User: How does the starting nanobody sit on the DUF6894 domain-containing protein from Microvirga brassicacearum?

Target: MRCYFNLVNGTEEIIDYDGIEVSGIEQARTQALKAIAELRQEDSDLAGEWKNWRLDVADSDGQVLFTISLAIDLH

Starting design: EVQLVESGGGLVQPGGSLRLSCAASGRDFSEYNMAWFRQAPGQEREFVAGISSDGGSTLYADSVRGRFTNSRDNSKNTLYLQMNSLRAEDTAVYYCAARRSSSSFGISIVFLVDYWGQGTLVTVSS

This is the structural model for those sequences.
Amino acid sequence: MRCYFNLVNGTEEIIDYDGIEVSGIEQARTQALKAIAELRQEDSDLAGEWKNWRLDVADSDGQVLFTISLAIDLH
Amino acid sequence: EVQLVESGGGLVQPGGSLRLSCAASGRDFSEYNMAWFRQAPGQEREFVAGISSDGGSTLYADSVRGRFTNSRDNSKNTLYLQMNSLRAEDTAVYYCAARRSSSSFGISIVFLVDYWGQGTLVTVSS
């Protein structure tokens, strides 16, 4: 299946046009968590700019399968 | 050590089109994710479009979805933004941005930029 990794805050959306081919929702979640971890690893000072953002992972029909907040507390 | 120079800005009527270019030098262009940002007077700089180092993945702000096309030609070290169906709210200085390629595309260029260009002014006015 193809999943789209869109960034959303209260007023903006940034749309993933191409998406990623994944075997299922678990692989999509793994890819999303990897991308977020890589972002946090590269700059610990980012918390202010992206704390109100979330990652909405959607299918090809536009249905949101799950959401991950970019807020700092991902335990 | 990476220099980014934008061109192609100007005055255009609503509904018109422009094509912006960003020439990169100083380092291997193929190592960088690239993006366009814009800033209108009195506003914060906002993300417009992003493209992965190999050109295979693209991101767009919802406000430009379906109207703007981001592309790159790594053989010419050039990033492009084709802007169609322009509106007054697209008036801004447009900036080229580069971020070192990583193992994941997209979301880092929205928040992390290593190099900025000088900007090119786009004015959409009737």
């Amino acid at each position: 299946m193809r999943c789209y990794f869109n960034l959303v805050n209260g007023t903006e959306e940034i749309i993933d046009y191409d998406g990623i081919e994944v075997s299922g929702i678990e692989q999509a979640r793994t890819q999303a968590l990897k991308a977020i971890a890589e972002l946090r690893q590269e700059d610990s000072d980012l918390a202010g700019e992206w704390k109100n953002w979330r990652l909405d992972v959607a299918d090809s029909d536009g249905q949101v399968l799950f959401t991950i907040s970019l807020a700092i507390d991902l335990h | 050590e990476v220099q980014l120079v934008e061109s192609g800005g100007g005055l255009v009527q609503p509904g018109g089109s422009l094509r912006l270019s960003c020439a990169a030098s100083g380092r291997d262009f193929s190592e960088y994710n690239m993006a366009w940002f814009r800033q209108a007077p009195g506003q914060e700089r906002e993300f417009v479009a992003g493209i992965s180092s190999d050109g295979g993945s693209t991101l767009y702000a919802d406000s430009v979805r379906g109207r703007f096309t981001n592309s790159r030609d790594n053989s010419k070290n050039t990033l492009y933004l084709q802007m169609n169906s322009l509106r007054a709210e697209d008036t801004a200085v447009y900036y080229c941005a580069a971020r070192r390629s990583s193992s994941s595309f997209g979301i880092s260029i929205v928040f992390l930029v290593d190099y900025w260009g000088q900007g090119t002014l786009v004015t959409v006015s009737s």

Expert: Numbering runs sequentially along each chain, without an antibody scheme. Binder Thr58, Tyr60 and Asp62 pair backbones with target Tyr17, Ile15 and Glu13. CDR3 lays Ile107, Val110, Phe111 and Leu112 on a largely hydrophobic target patch including Leu7, Ala35, Leu39 and Trp50. All structures and binding effects here are computed, not measured.

User: What do the binder replacements Gly56Lys, Ser57Leu, Leu59Pro and Ser104Pro do?

Expert: They bring a large predicted loss, with no reliable pose. Leu59 rests on target Ile14 and Asp16, between two backbone-pairing residues, so proline might distort that strand.

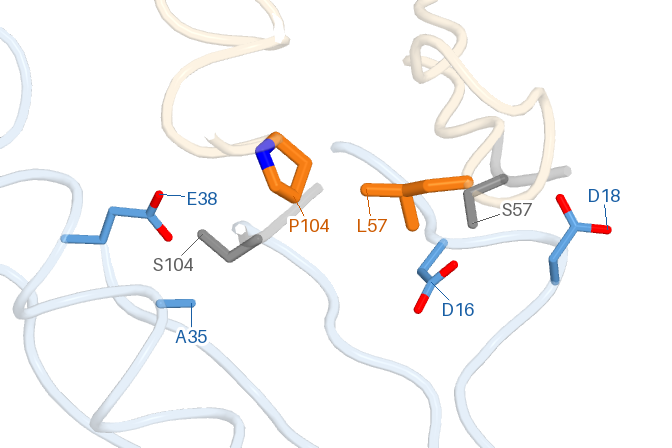
Ser104Pro and Ser57Leu overlaid on the starting pose near target Asp16, Asp18, Ala35 and Glu38, with old side chains gray, new ones orange and target residues blue. Throughout, dashed lines are the polar contacts of just the one model drawn; some don't hold up in repeat predictions, and the text doesn't count them.

User: And Ser57Lys with Leu59Lys?

Expert: The modelled interface deteriorates sharply, leaving the placement uncertain. Lysines might seem suited to target Asp16 and Asp18, but perhaps cannot replace Leu59's hydrophobic packing on target Ile14.

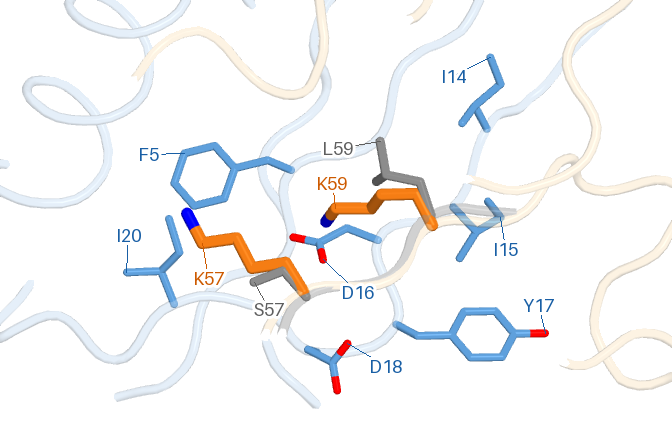
Leu59Lys and Ser57Lys overlaid on the starting pose near target Ile14, Asp16 and Asp18.

User: What about Gly56Asn, Thr58Asp and Arg99Tyr?

Expert: This mutant is predicted to be very harmful, and docks unconvincingly. Thr58 hydrogen-bonds to target Asp18, which would likely repel aspartate, while tyrosine cannot reproduce Arg99's salt bridge to target Glu42.

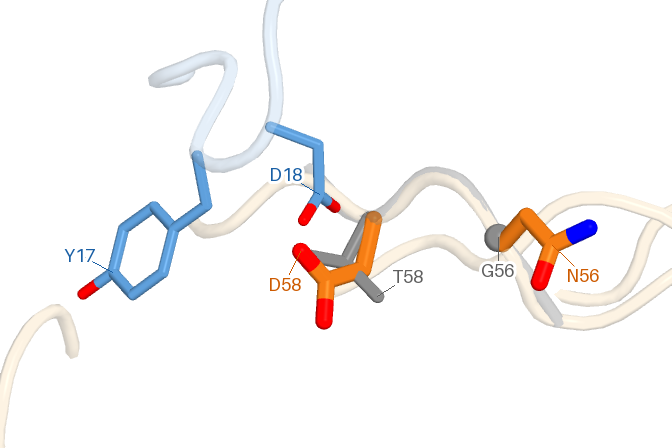
Thr58Asp and Gly56Asn overlaid on the starting pose beside target Tyr17 and Asp18.

User: Asp28Thr, Glu31Asp, Phe105Leu and Val113Pro?

Expert: A predicted gain makes this the baseline. In CDR3, Phe105 has no lasting contact, whereas Leu105 nestles against target Phe5, Gln31 and Ala35. The other three stay off the target, so this packing is a plausible but unisolated cause.

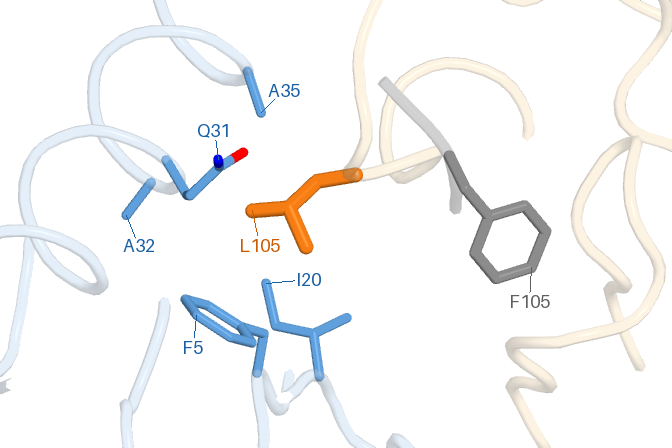
Phe105Leu beside target Phe5, Gln31 and Ala35.

User: How do Asn33Asp, Ser57Leu and Ser108Val fare?

Expert: The modelled interface improves, and all three carry forward. Ser108 only grazes target Leu39, while the more hydrophobic Val108 covers target Ala35, Glu38 and Leu39. Leu57 packs against target Asp16 and Ile20, and Asp33 makes no stable contact. Arg99 also gains a salt bridge to target Glu38 as Ser103 loses its hydrogen bond there.

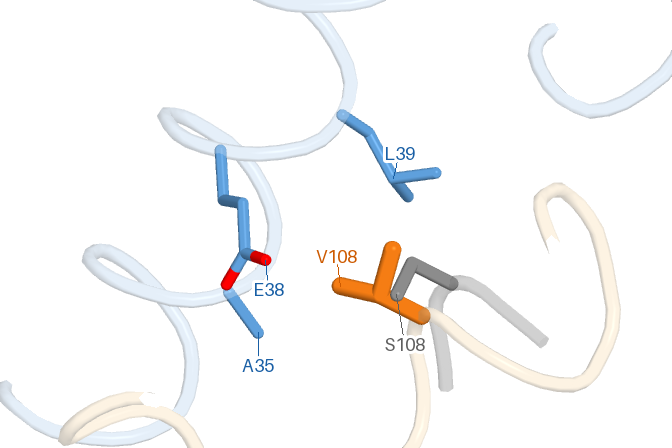
Ser108Val beside target Ala35, Glu38 and Leu39.

User: Thr58Tyr, Val110Ile, Phe111Gln and Leu112Glu?

Expert: The predicted loss is large, without a dependable pose. Phe111 and Leu112 cover target Leu39, so polar replacements probably strip away hydrophobic packing. Glutamate would also face target Asp43.

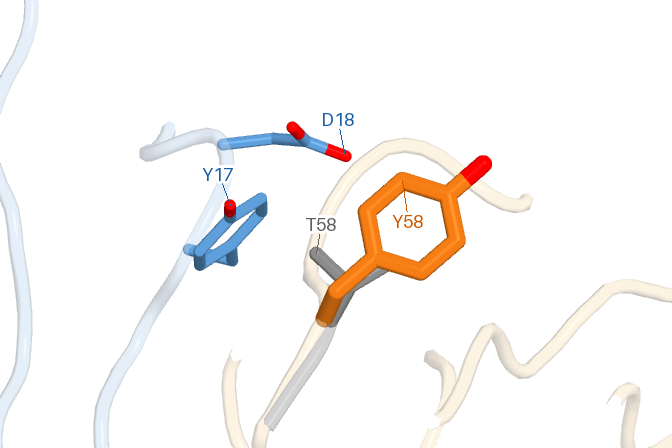
Thr58Tyr overlaid on the baseline pose beside target Tyr17 and Asp18.

User: What about Gly56Tyr, Phe111Leu and Leu112Phe?

Expert: These are predicted to be very harmful, and the binder finds no settled position. The swap keeps both CDR3 residues hydrophobic, suggesting shape matters where Phe111 meets target Trp50 and Trp53. Tyrosine replacing the flexible Gly56 could also be responsible.

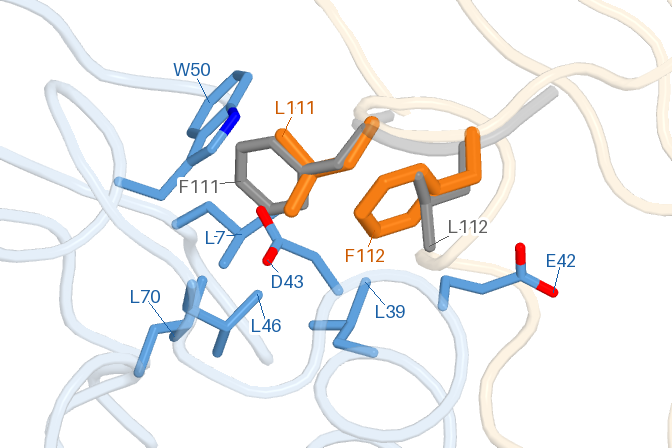
Phe111Leu and Leu112Phe near target Leu7, Leu39, Asp43 and Trp50.

User: Leu57Ser with Thr58Arg?

Expert: The pair gives a predicted gain and becomes the baseline. Arg58 keeps the backbone pairing with target Tyr17, packs against that residue and forms a salt bridge with target Asp18. That probably outweighs the packing surrendered by returning to Ser57.

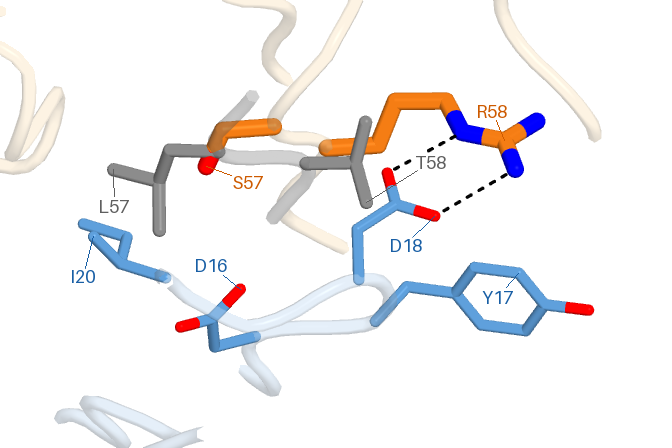
Thr58Arg and Leu57Ser near target Asp16, Tyr17, Asp18 and Ile20.

User: Leu105Met and Phe111Tyr?

Expert: The modelled interface deteriorates badly. Met105 retains leucine's contacts and adds target Ala32, but Tyr111 loses target Leu7 and Trp53. Its hydroxyl may fit poorly in this hydrophobic patch.

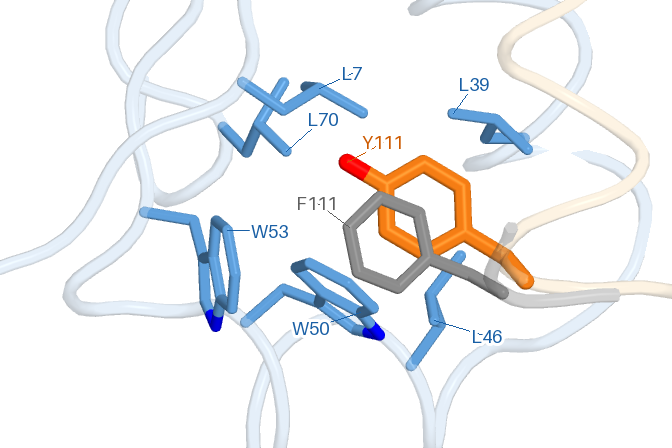
Phe111Tyr among target Leu7, Leu39, Trp50 and Trp53.

User: What happens with Ser57Arg, Leu105Asn and Ile107Leu?

Expert: Together they are predicted to be helpful, giving a new baseline. Arg57 forms a salt bridge with target Asp16. Leu107 keeps target Ala35 and trades Leu7 and Leu55 for Phe5. Asn105 gives up leucine's packing, but neighbouring Ser104 now touches target Ala35 and hydrogen-bonds to Glu38. Packing at 105 thus seems dispensable in this combination.

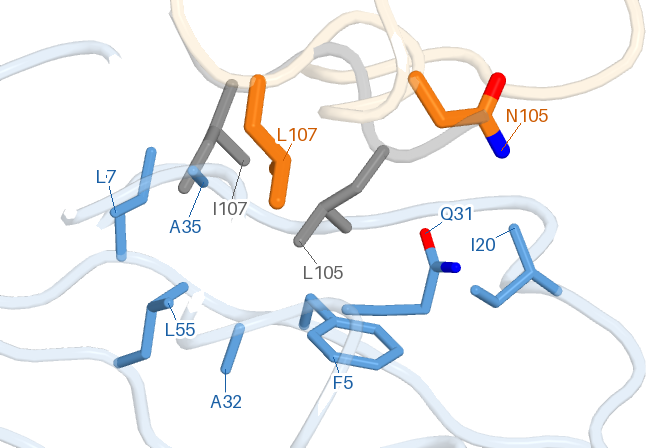
Ile107Leu and Leu105Asn near target Phe5, Leu7, Ile20 and Ala35.

User: Leu59Val, Arg99Phe and Leu112Pro?

Expert: A large predicted loss follows, with no trustworthy pose. Phenylalanine cannot make Arg99's salt bridges to target Glu38 and Glu42, and proline may bend CDR3 where Leu112 meets target Leu39.

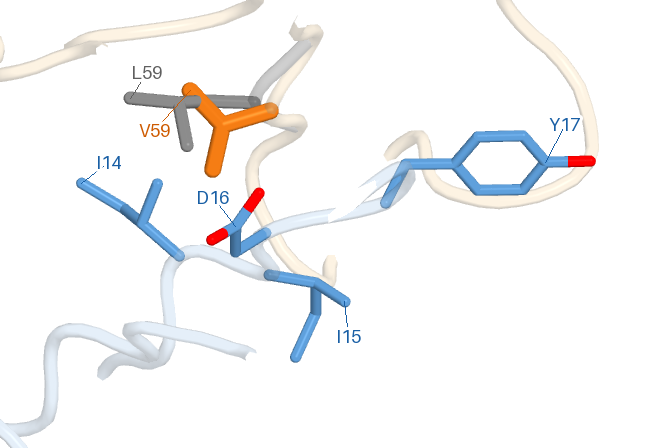
Leu59Val overlaid on the baseline pose beside target Ile14, Ile15 and Asp16.

User: And Leu59Ile, Ser103Ile, Asn105Gln and Leu107Ile?

Expert: This mutant is predicted to be harmful. Ile59 adds packing on target Ile14 and Ile15, Ile103 reaches target Lys34, and Gln105 remains peripheral. However, Ile107 loses target Ala35 and merely brushes Phe5, which may outweigh those additions.

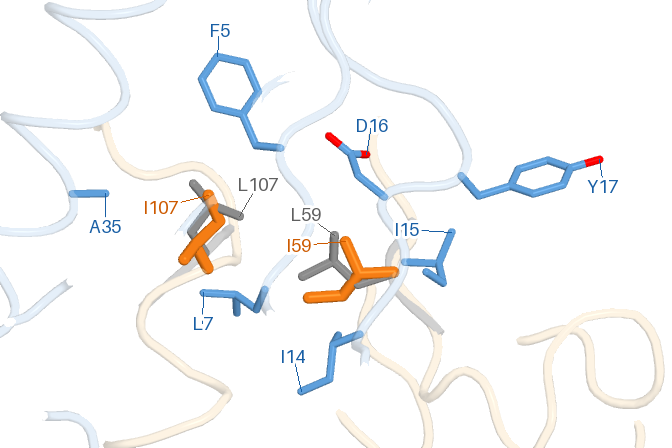
Leu59Ile and Leu107Ile near target Phe5, Ile14, Asp16 and Ala35.

User: Ser104Thr with Val108Ser?

Expert: The modelled interface deteriorates. Thr104 loses serine's contacts with target Ala35 and Glu38, and Ser108 gives up valine's packing. Arg99's bridge to target Glu38 also disappears. Ser103 regains a hydrogen bond there, apparently too little to compensate.

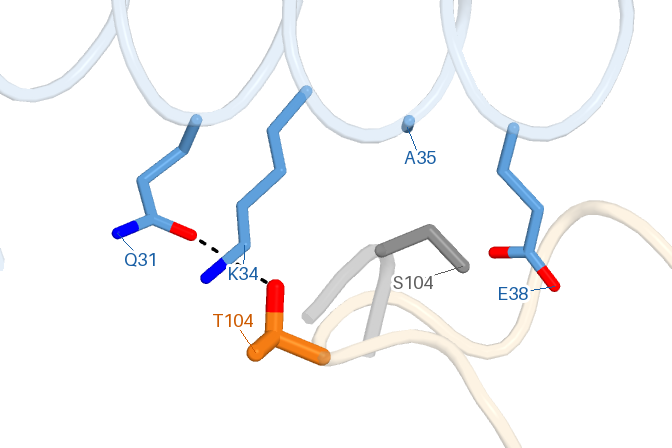
Ser104Thr near target Lys34, Ala35 and Glu38.

User: Arg57Tyr, Ser102Lys and Ser104Tyr?

Expert: They produce a large predicted loss. Tyr57 packs on target Asp16 and Ile20 but cannot form a salt bridge. Lys102 pairs with target Glu42 and Tyr104 leans on target Gln31, yet both serine hydrogen bonds to target Glu38 vanish, plausibly a poor exchange.

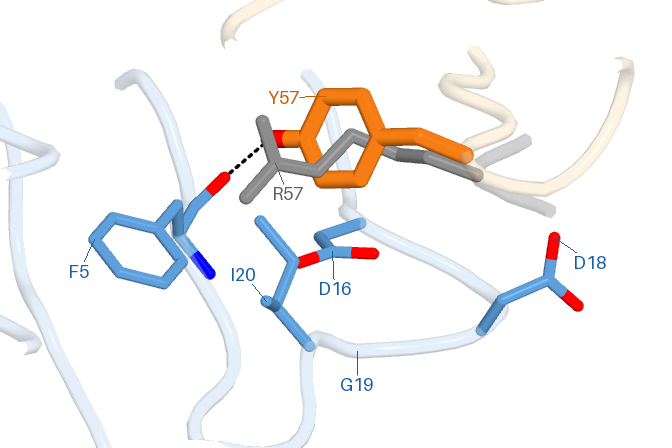
Arg57Tyr near target Asp16, Asp18 and Ile20.

User: What of Arg57Lys, Ser103Arg and Leu107Asn?

Expert: The combination is predicted to be very harmful, and its pose is unresolved. Asparagine is a polar substitute for Leu107 against target Phe5 and Ala35. Lys57 keeps the charge but may miss target Asp16, while Arg103 could be repelled by target Lys34.

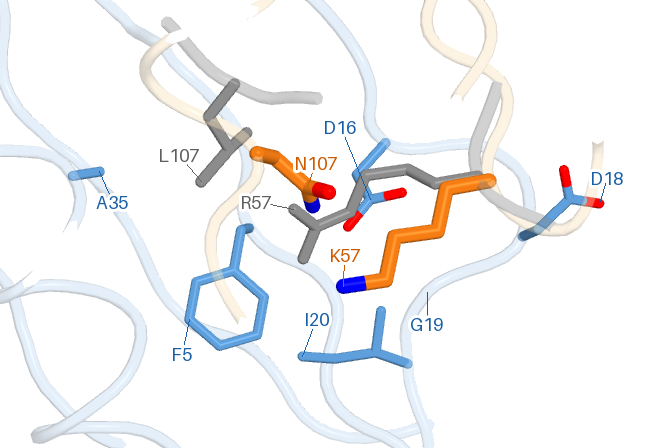
Arg57Lys and Leu107Asn overlaid on the baseline pose near target Phe5, Asp16 and Ala35.

User: Gly56Lys, Arg57Leu, Arg58His and Val108His?

Expert: The modelled interface deteriorates steeply. His58 preserves backbone pairing, but both arginine salt bridges to target Asp16 and Asp18 disappear, and Lys56 supplies none. His108 loses target Ala35, while Arg99 and Ser102 let go of target Glu38. Both regions probably contribute.

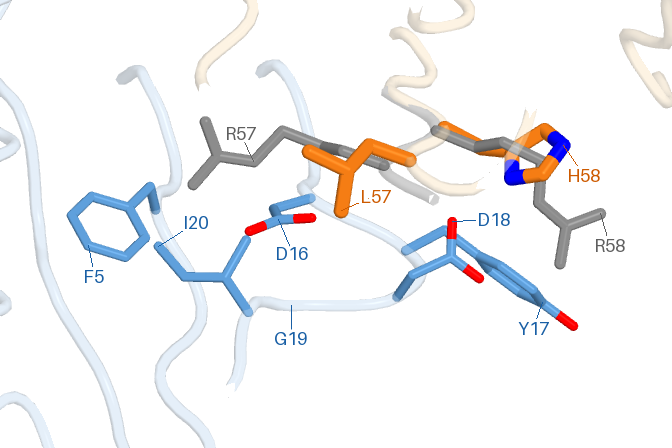
Arg58His and Arg57Leu near target Asp16, Tyr17 and Asp18.

User: Which design comes out best, and what does this target want?

Expert: The baseline formed by Ser57Arg, Leu105Asn and Ile107Leu is best, a large predicted gain over the start.

Final design: EVQLVESGGGLVQPGGSLRLSCAASGRTFSDYDMAWFRQAPGQEREFVAGISSDGGRRLYADSVRGRFTNSRDNSKNTLYLQMNSLRAEDTAVYYCAARRSSSSNGLVIVFLPDYWGQGTLVTVSS

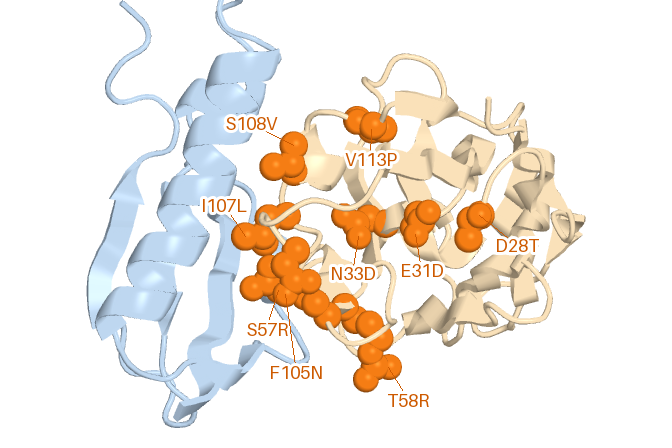
The final complex, with the target pale blue, the binder pale orange and side chains differing from the start as orange spheres.

Since replacements come in groups, individual preferences remain inferences. The predictions favor intact backbone pairing through binder positions 58, 60 and 62, with Leu59 retained and arginines at 57 and 58 facing target Asp16 and Asp18.

In CDR3, they favor closely fitting hydrophobic side chains: Leu107 on target Phe5 and Ala35, Val108 and Leu112 on target Leu39, Val110 on target Leu7, and Phe111 against target Trp50 and Trp53. Alongside these, Arg99 bridges target Glu38 and Glu42, and small serines at 102 and 104 hydrogen-bond to target Glu38.

They disfavor polar replacements within the hydrophobic patch, reshaping Phe111, adding acids opposite target acids, and prolines at contacting positions. Every mutant replacing Gly56 also carries a predicted loss, so glycine is the cautious choice there.